# A nanobody interface on the Fusobacterium heat-inducible protein

A phenylalanine in a loop is the landmark of this site on the heat-inducible protein from Fusobacterium. It is the site's only aromatic residue, set among aliphatic, amide and charged side chains.

Target sequence: MKKIILSITILISLIGCTNLEKKEESLPQTINSVVELINVEYNLVNIFPDQGLTLGFDENGRIFGYSGLNRFFGRAEIINGSIKIVSLSSTRMGGSREDLIREDQYLTLLKSMTKIQKENENLVLSNEKEEQLIFSVK

Starting nanobody (VHH): EVQLVESGGGVVQPGGSLRLSCVASRIIFRSHVMAWYRQTPGNQRDWLATILASGRTYYADSVKGRFTVSRDNAKNTVYLQMNSLRPEDTALYYCRDERNDYWGQGTLVTVSS

Here is the predicted structure of the unmutated complex.
């Protein structure tokens, strides 16, 4: 059943009621394995979007991307919407203090993610602390 | 359809403060990731700050320490408190729902003596 939250609809209907059932929904799609993600390098859009941060996957369970100063590489296990980053290594280029902090913030969040799903064309990773990394294919 | 409406912009002297608001409708706001951007004429939109559903915040270097993003989930509202304003902060300010890629219409902030 479409779970239109009736309380929200009721707030709308206080204005003289136009019964809209509509919708468009952006249903989350469970990602069951890494093979559903290959051939795409995703761009981070919800934090530091001007820094070109990325995440990609290959068919062998490897992950890779750009973390603002460095390329990183690792392995992830993806099963039924759960993700576990098993290992993560990077190149060792230096930069300003701000760049190093930002890189650490991204990689620390990435390593903490436990759920993975698609919403439309976006890839959404999240954890039990309600923290999110949102990626786009653009 | 989602609507985001920014308000609170205006004219302020350098060193002053403003608080912007962005009210969201037709979403389950508490689970959404909200952000603030700004744009000057002839330039692309610059990201300023993001607040995650957890309340955790991230800032662009240009505003860190001067701007604070916060949210009130009961009012479906995200705020941007802007302190120590400078002439280069003059811009049109937008809120964005990063989870659904929706933008508001913007509110103008002018910092001038």
């Amino acid at each position: 059943m479409k779970k239109i939250i009736l309380s929200i609809t009721i707030l709308i209907s206080l204005i003289g009621c136009t019964n809209l059932e509509k919708k468009e929904e952006s249903l989350p799609q469970t990602i069951n394995s890494v093979v559903e993600l290959i051939n795409v390098e995703y761009n981070l859009v919800n934090i530091f979007p001007d820094q070109g941060l990325t995440l990609g996957f290959d068919e062998n369970g490897r992950i890779f991307g750009y973390s603002g100063l460095n390329r990183f590489f690792g392995r992830a296990e993806i099963i039924n919407g759960s993700i576990k980053i098993v290992s993560l290594s990077s190149t060792r280029m230096g930069g300003s203090r701000e760049d190093l902090i930002r890189e650490d913030q991204y990689l620390t969040l990435l390593k903490s993610m436990t759920k993975i799903q698609k919403e439309n064309e976006n890839l959404v990773l999240s954890n039990e602390k309600e923290e999110q990394l949102i990626f786009s294919v653009k | 359809e989602v609507q985001l409406v920014e308000s609170g912009g205006g004219v302020v002297q350098p060193g002053g403060s403003l608080r912007l608001s962005c009210v969201a409708s037709r979403i389950i706001f508490r689970s959404h990731v909200m952000a603030w951007y700004r744009q000057t004429p002839g330039n692309q939109r610059d990201w300023l700050a993001t607040i995650l559903a957890s309340g955790r915040t991230y800032y662009a270097d240009s505003v860190k320490g001067r701007f604070t993003v916060s949210r009130d989930n009961a009012k479906n509202t995200v705020y941007l408190q802007m302190n120590s304003l400078r002439p280069e902060d003059t811009a049109l300010y937008y809120c964005r729902d990063e989870r659904n890629d929706y933008w508001g219409q913007g509110t103008l902030v002018t910092v001038s003596s």

Every structure and binding effect described here is computed, not measured. Residues are numbered sequentially along each chain, not by an antibody scheme.

At the start, the binder's Trp47 and Tyr58 lie against that phenylalanine, target Phe48. CDR2 also meets target Glu130, Glu131 and Gln132, while CDR3 reaches target Asn46 and Glu119. Each variant is made from, and compared with, the best design so far, called the parent.

## CDR2 and CDR3 at the target's glutamates

The first variant changes binder Tyr59 to Gly and Arg99 to Gln. Tyr59 only grazes target Phe48, whereas Arg99 forms a salt bridge with target Glu119. The pair is predicted to be severely damaging. No reliable pose emerges, so lost charge pairing and a looser backbone at the glycine are both possible causes.

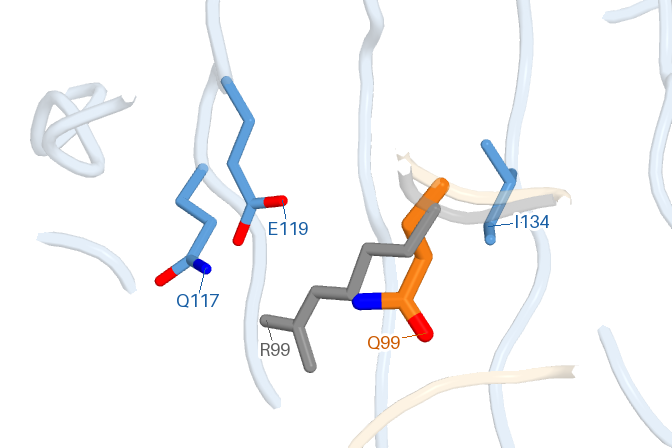
Arg99 to Gln, overlaid on the parent's pose near target Gln117, Glu119 and Ile134, with the old side chain gray, the new one orange and target residues blue. Dashes in these pictures mark polar contacts in a single prediction; the text goes by what most predictions agree on, which may be fewer bonds.

Next come Leu52 to Met and Asn100 to Arg. Leu52 rests on target Glu131, and Asn100 has no lasting contact. Predicted affinity is higher, and this variant becomes the parent. Met52 reaches target Gln132 as well as Glu131, and Arg100 brushes target Asn120, though binder Ala53 loses its backbone hydrogen bond to Gln132. Either methionine's longer reach or added positive charge near an acidic surface could account for the gain.

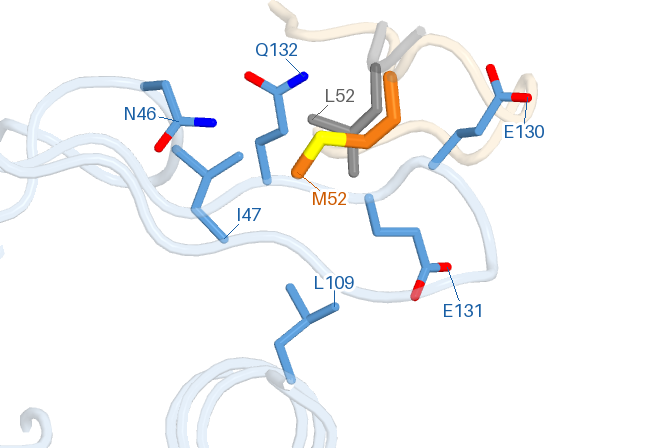
Leu52 to Met, with target Ile47, Glu130, Glu131 and Gln132.

Ser54 to Thr alters a CDR2 residue whose backbone hydrogen-bonds to that of target Glu130. The replacement is predicted to diminish binding, so serine stays. Thr54 touches target Lys129 and hydrogen-bonds to Glu131, but the backbone pairing is gone. The branched side chain probably nudges the loop out of alignment.

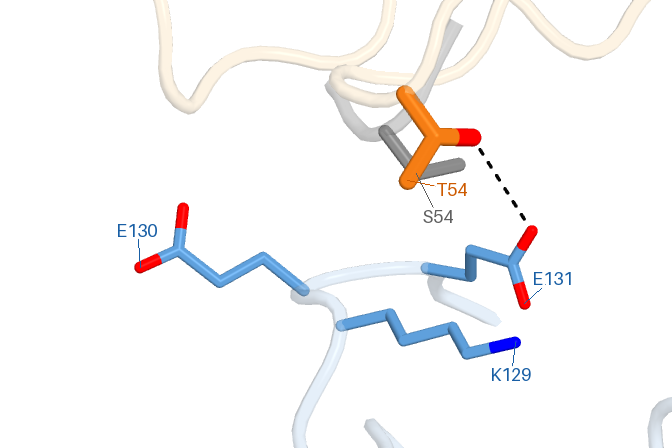
Ser54 to Thr, with target Lys129, Glu130 and Glu131.

Met52 to Thr is combined with Tyr59 to Trp. The methionine lies across target Glu131 and Gln132, and the tyrosine skims target Phe48. Predicted affinity is far lower, and the variant cannot be placed with confidence. Threonine may be too short to fill the methionine's space, or tryptophan too bulky for its own.

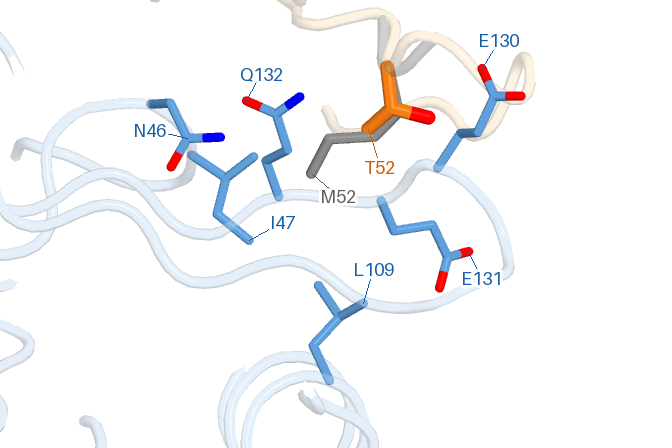
Met52 to Thr, overlaid on the parent's pose beside target Ile47, Glu131 and Gln132.

Another variant pairs Ala53 to Tyr with Arg99 to Met. Ala53 hardly reaches target Glu130, while Arg99 pairs with target Glu119, touches Val124 and hydrogen-bonds to Gln132. Binding is predicted to diminish sharply. There is no dependable pose to inspect, but methionine cannot supply arginine's polar interactions, and tyrosine might crowd CDR2.

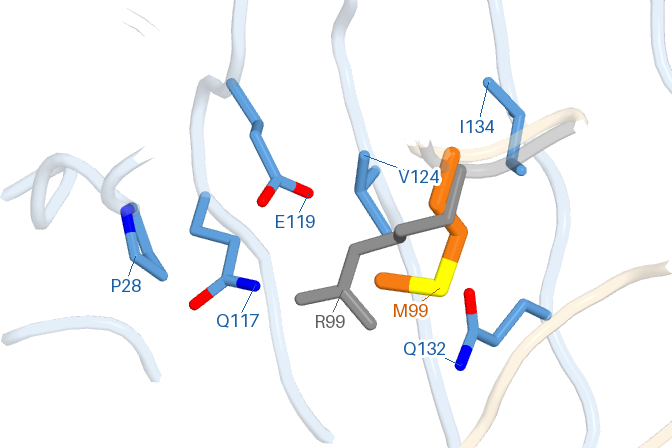
Arg99 to Met, overlaid on the parent's pose near target Glu119, Val124 and Gln132.

Within CDR3, Arg99 to Tyr and Arg100 to Ser replace the partner of target Glu119 and a residue in faint contact with target Asn120. Together they are predicted to be highly damaging. The binding geometry is again uncertain, and removing positive charge from a loop that faces a glutamate is a plausible cause.

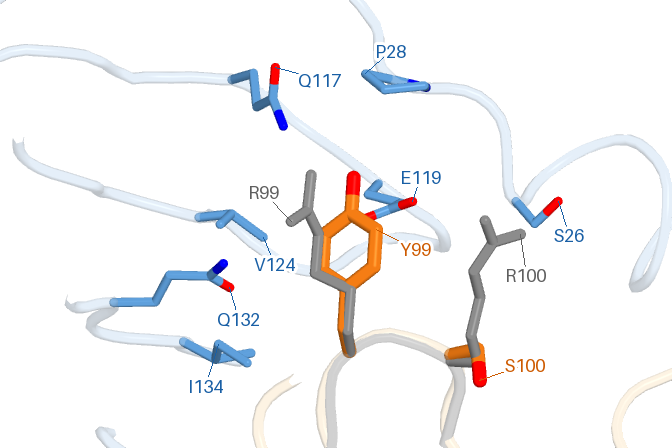
Arg99 to Tyr and Arg100 to Ser, overlaid on the parent's pose with target Gln117, Glu119, Val124 and Gln132.

## Around target Asn46 and Gln132

Binder Glu98 to Lys reverses the charge of a CDR3 residue that sits against target Asn46. Predicted affinity is lower, and the parent stands. Lys98 keeps that contact and adds a hydrogen bond to the backbone of target Val45, so the contacts do not explain the decline.

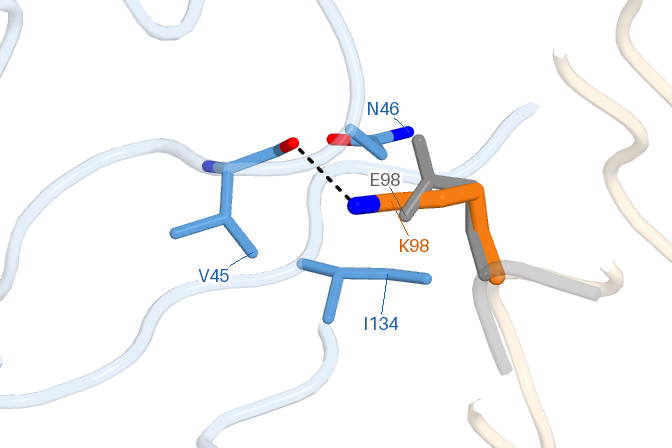
Binder Glu98 to Lys, with target Val45, Asn46 and Ile134.

In CDR1, Val33 to Arg replaces a compact side chain resting on target Gln132. This replacement alone is predicted to diminish binding greatly. No trustworthy pose results, but the space likely suits a small nonpolar group better than a long, charged one.

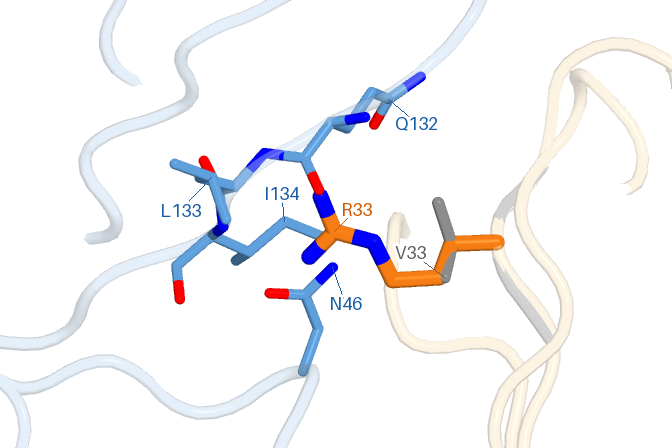
Val33 to Arg, overlaid on the parent's pose near target Asn46, Gln132 and Ile134.

## CDR1 and the surface facing target Phe48

Ser31 to Lys and Tyr59 to Phe involve binder residues that only just reach target Gln132 and Phe48, respectively. The combination is predicted to be advantageous, and both replacements pass into the parent. The new residues make equally faint contacts, leaving the gain unexplained and neither replacement with clear credit.

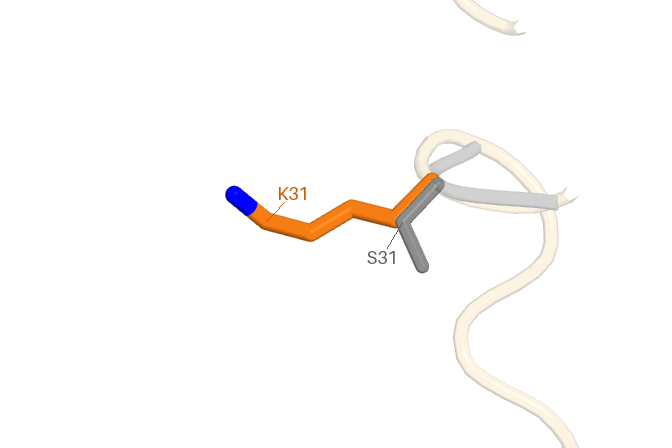
Ser31 to Lys, with no target residue near enough to be drawn.

Tyr58 to His comes with Phe59 to Ile. Binder Tyr58 spans target Ile47 and Phe48 in the loop and Gln105 and Leu109 in a helix, while Phe59 grazes Phe48. Predicted affinity is much lower. His58 retains only Ile47, Ile59 has no stable contact, and binder Ser54 loses its backbone bond to target Glu130. The smaller, more polar histidine probably covers this largely hydrophobic patch poorly, though isoleucine may contribute.

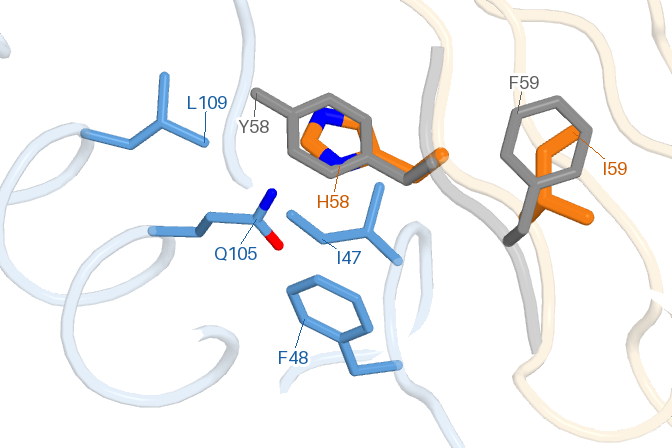
Tyr58 to His and Phe59 to Ile, with target Ile47, Phe48, Gln105 and Leu109.

His32 to Ser changes a CDR1 residue with no persistent target contact. It is predicted to boost binding and is carried forward. Ser32 makes no steady contact either, so any benefit is presumably indirect, perhaps through the shape of the loop.

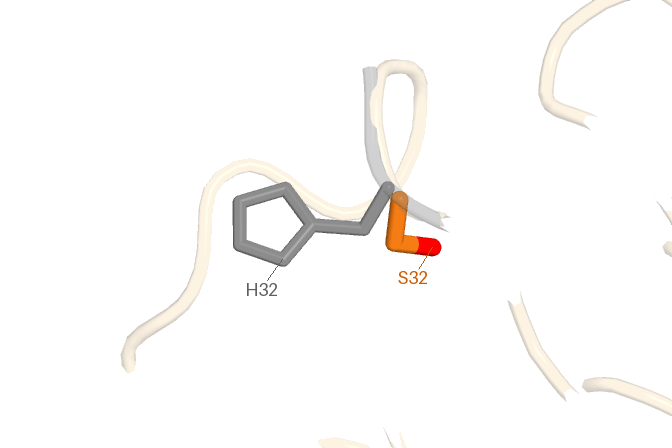
His32 to Ser, with no target residue within drawing range.

## CDR2 and CDR3 across the target's loop and strands

Phe59 to Ser accompanies Arg99 to Tyr. In this parent Phe59 brushes target Phe48, and Arg99 salt-bridges target Glu119, hydrogen-bonds to Gln132 and touches Ile134. The variant is predicted to be strongly damaging. The binder shifts on the target, with Tyr99 keeping only Ile134 and Ser59 making no lasting contact. Loss of the salt bridge may drive the shift, although the missing ring at position 59 could also matter.

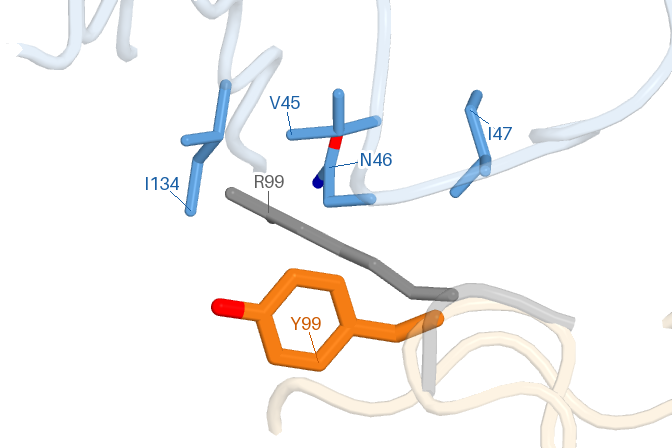
Arg99 to Tyr, with the parent overlaid on the new pose near target Val45, Asn46, Ile47 and Ile134.

Ala53 to Val and Glu98 to Gln alter binder residues that skim target Glu130 and lean on target Asn46, respectively. Predicted affinity is higher, making this the parent. Val53 fits against Glu130 and Gln132 and regains the backbone hydrogen bond to Gln132. Gln98 and binder Trp47 both gain hydrogen bonds to the Asn46 backbone, binder Val33 reaches target Ile134, and binder Met52 reaches target Ile47.

In exchange, binder Thr50 no longer packs against Asn46, and Arg99 loses its packing on Glu119 and its bond to Gln132 while keeping the salt bridge. Modest extra bulk and an amide able to donate a hydrogen bond may both improve the fit.

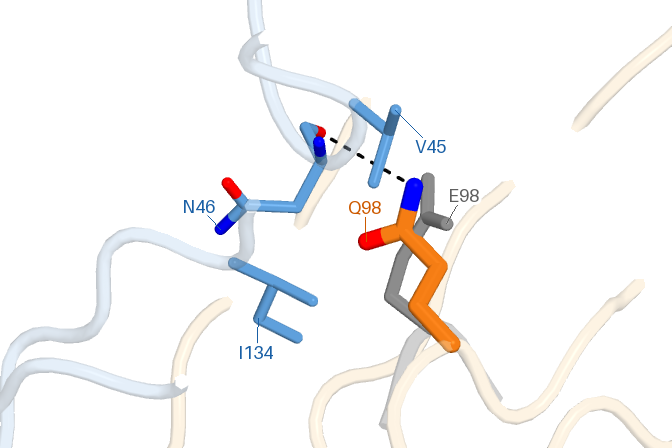
Binder Glu98 to Gln, with target Val45, Asn46 and Ile134.

Val53 to Tyr and Gln98 to Tyr revisit those positions, which now engage target Glu130, Gln132 and Asn46. The pair is predicted to diminish binding and is not kept. Tyr53 holds only Glu130, while Tyr98 lies on target Val45 and Asn46 and bonds to the Val45 backbone instead. Binder Trp47 loses its bond to Asn46, Met52 leaves target Ile47 and Tyr58 leaves target Leu109, although Thr50 packs against Asn46 again. The large rings may push neighboring contacts apart.

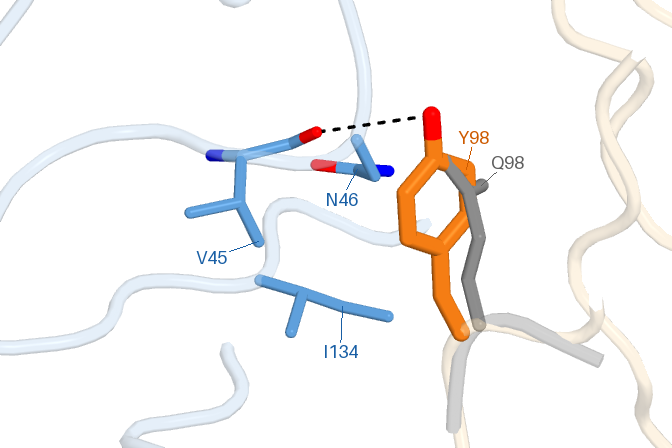
Gln98 to Tyr, with target Val45, Asn46 and Ile134.

Ser54 to Thr is paired with Arg99 to His, replacing the backbone partner of target Glu130 and the charged partner of target Glu119. Predicted affinity is lower than the parent's. Thr54 again trades backbone pairing for contacts with target Lys129 and Glu131. His99 touches Glu119 and hydrogen-bonds to target Gln132 but forms no salt bridge, and binder Val33 and Met52 lose some packing. The new polar contacts apparently do not make up for those lost.

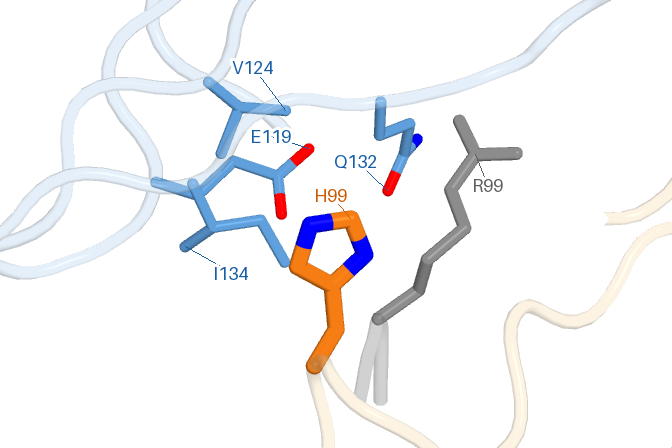
Arg99 to His, with the parent overlaid on the new pose near target Glu119, Val124, Gln132 and Ile134.

## The whole interface

The best design carries Ser31 to Lys, His32 to Ser, Leu52 to Met, Ala53 to Val, Tyr59 to Phe, Glu98 to Gln and Asn100 to Arg. Its predicted affinity is far higher than the starting nanobody's, and its interface is modelled with confidence.

Final sequence: EVQLVESGGGVVQPGGSLRLSCVASRIIFRKSVMAWYRQTPGNQRDWLATIMVSGRTYFADSVKGRFTVSRDNAKNTVYLQMNSLRPEDTALYYCRDQRRDYWGQGTLVTVSS

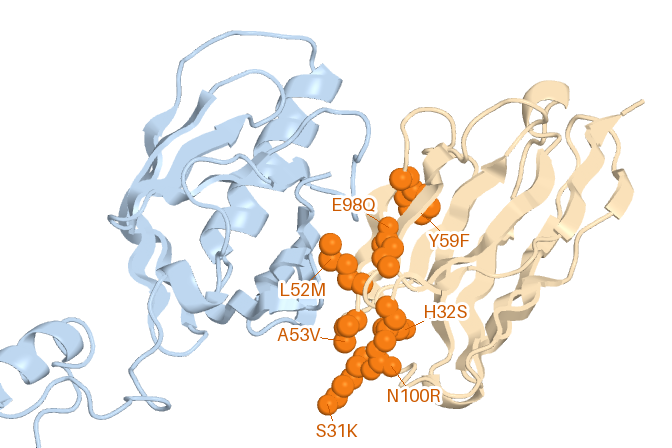
The final complex, with the target pale blue, the binder pale orange and side chains that differ from the start as orange spheres.

Around target Ile47 and Phe48, the predictions favor large aromatics at binder positions 47 and 58, with Trp47, Thr50 and Gln98 hydrogen-bonding to the target's Asn46 backbone. Along target Glu130 to Ile134, they favor compact nonpolar residues at binder positions 33 and 53, a flexible methionine at 52 and a serine at 54 that preserves backbone pairing. Binder Arg56, Asp61 and Arg99 supply opposite charges to target Glu131, Arg102 and Glu119, respectively. Positions 47, 50, 56 and 61 are never varied, so their roles rest on modelled contacts alone.

Single replacements argue against arginine at binder position 33, threonine at 54 and lysine at 98. The predictions also disfavor removing Arg99, shrinking residues 52 or 58, placing tyrosine at 53 or 98, and straying from phenylalanine or tyrosine at 59, though that evidence comes only from paired replacements.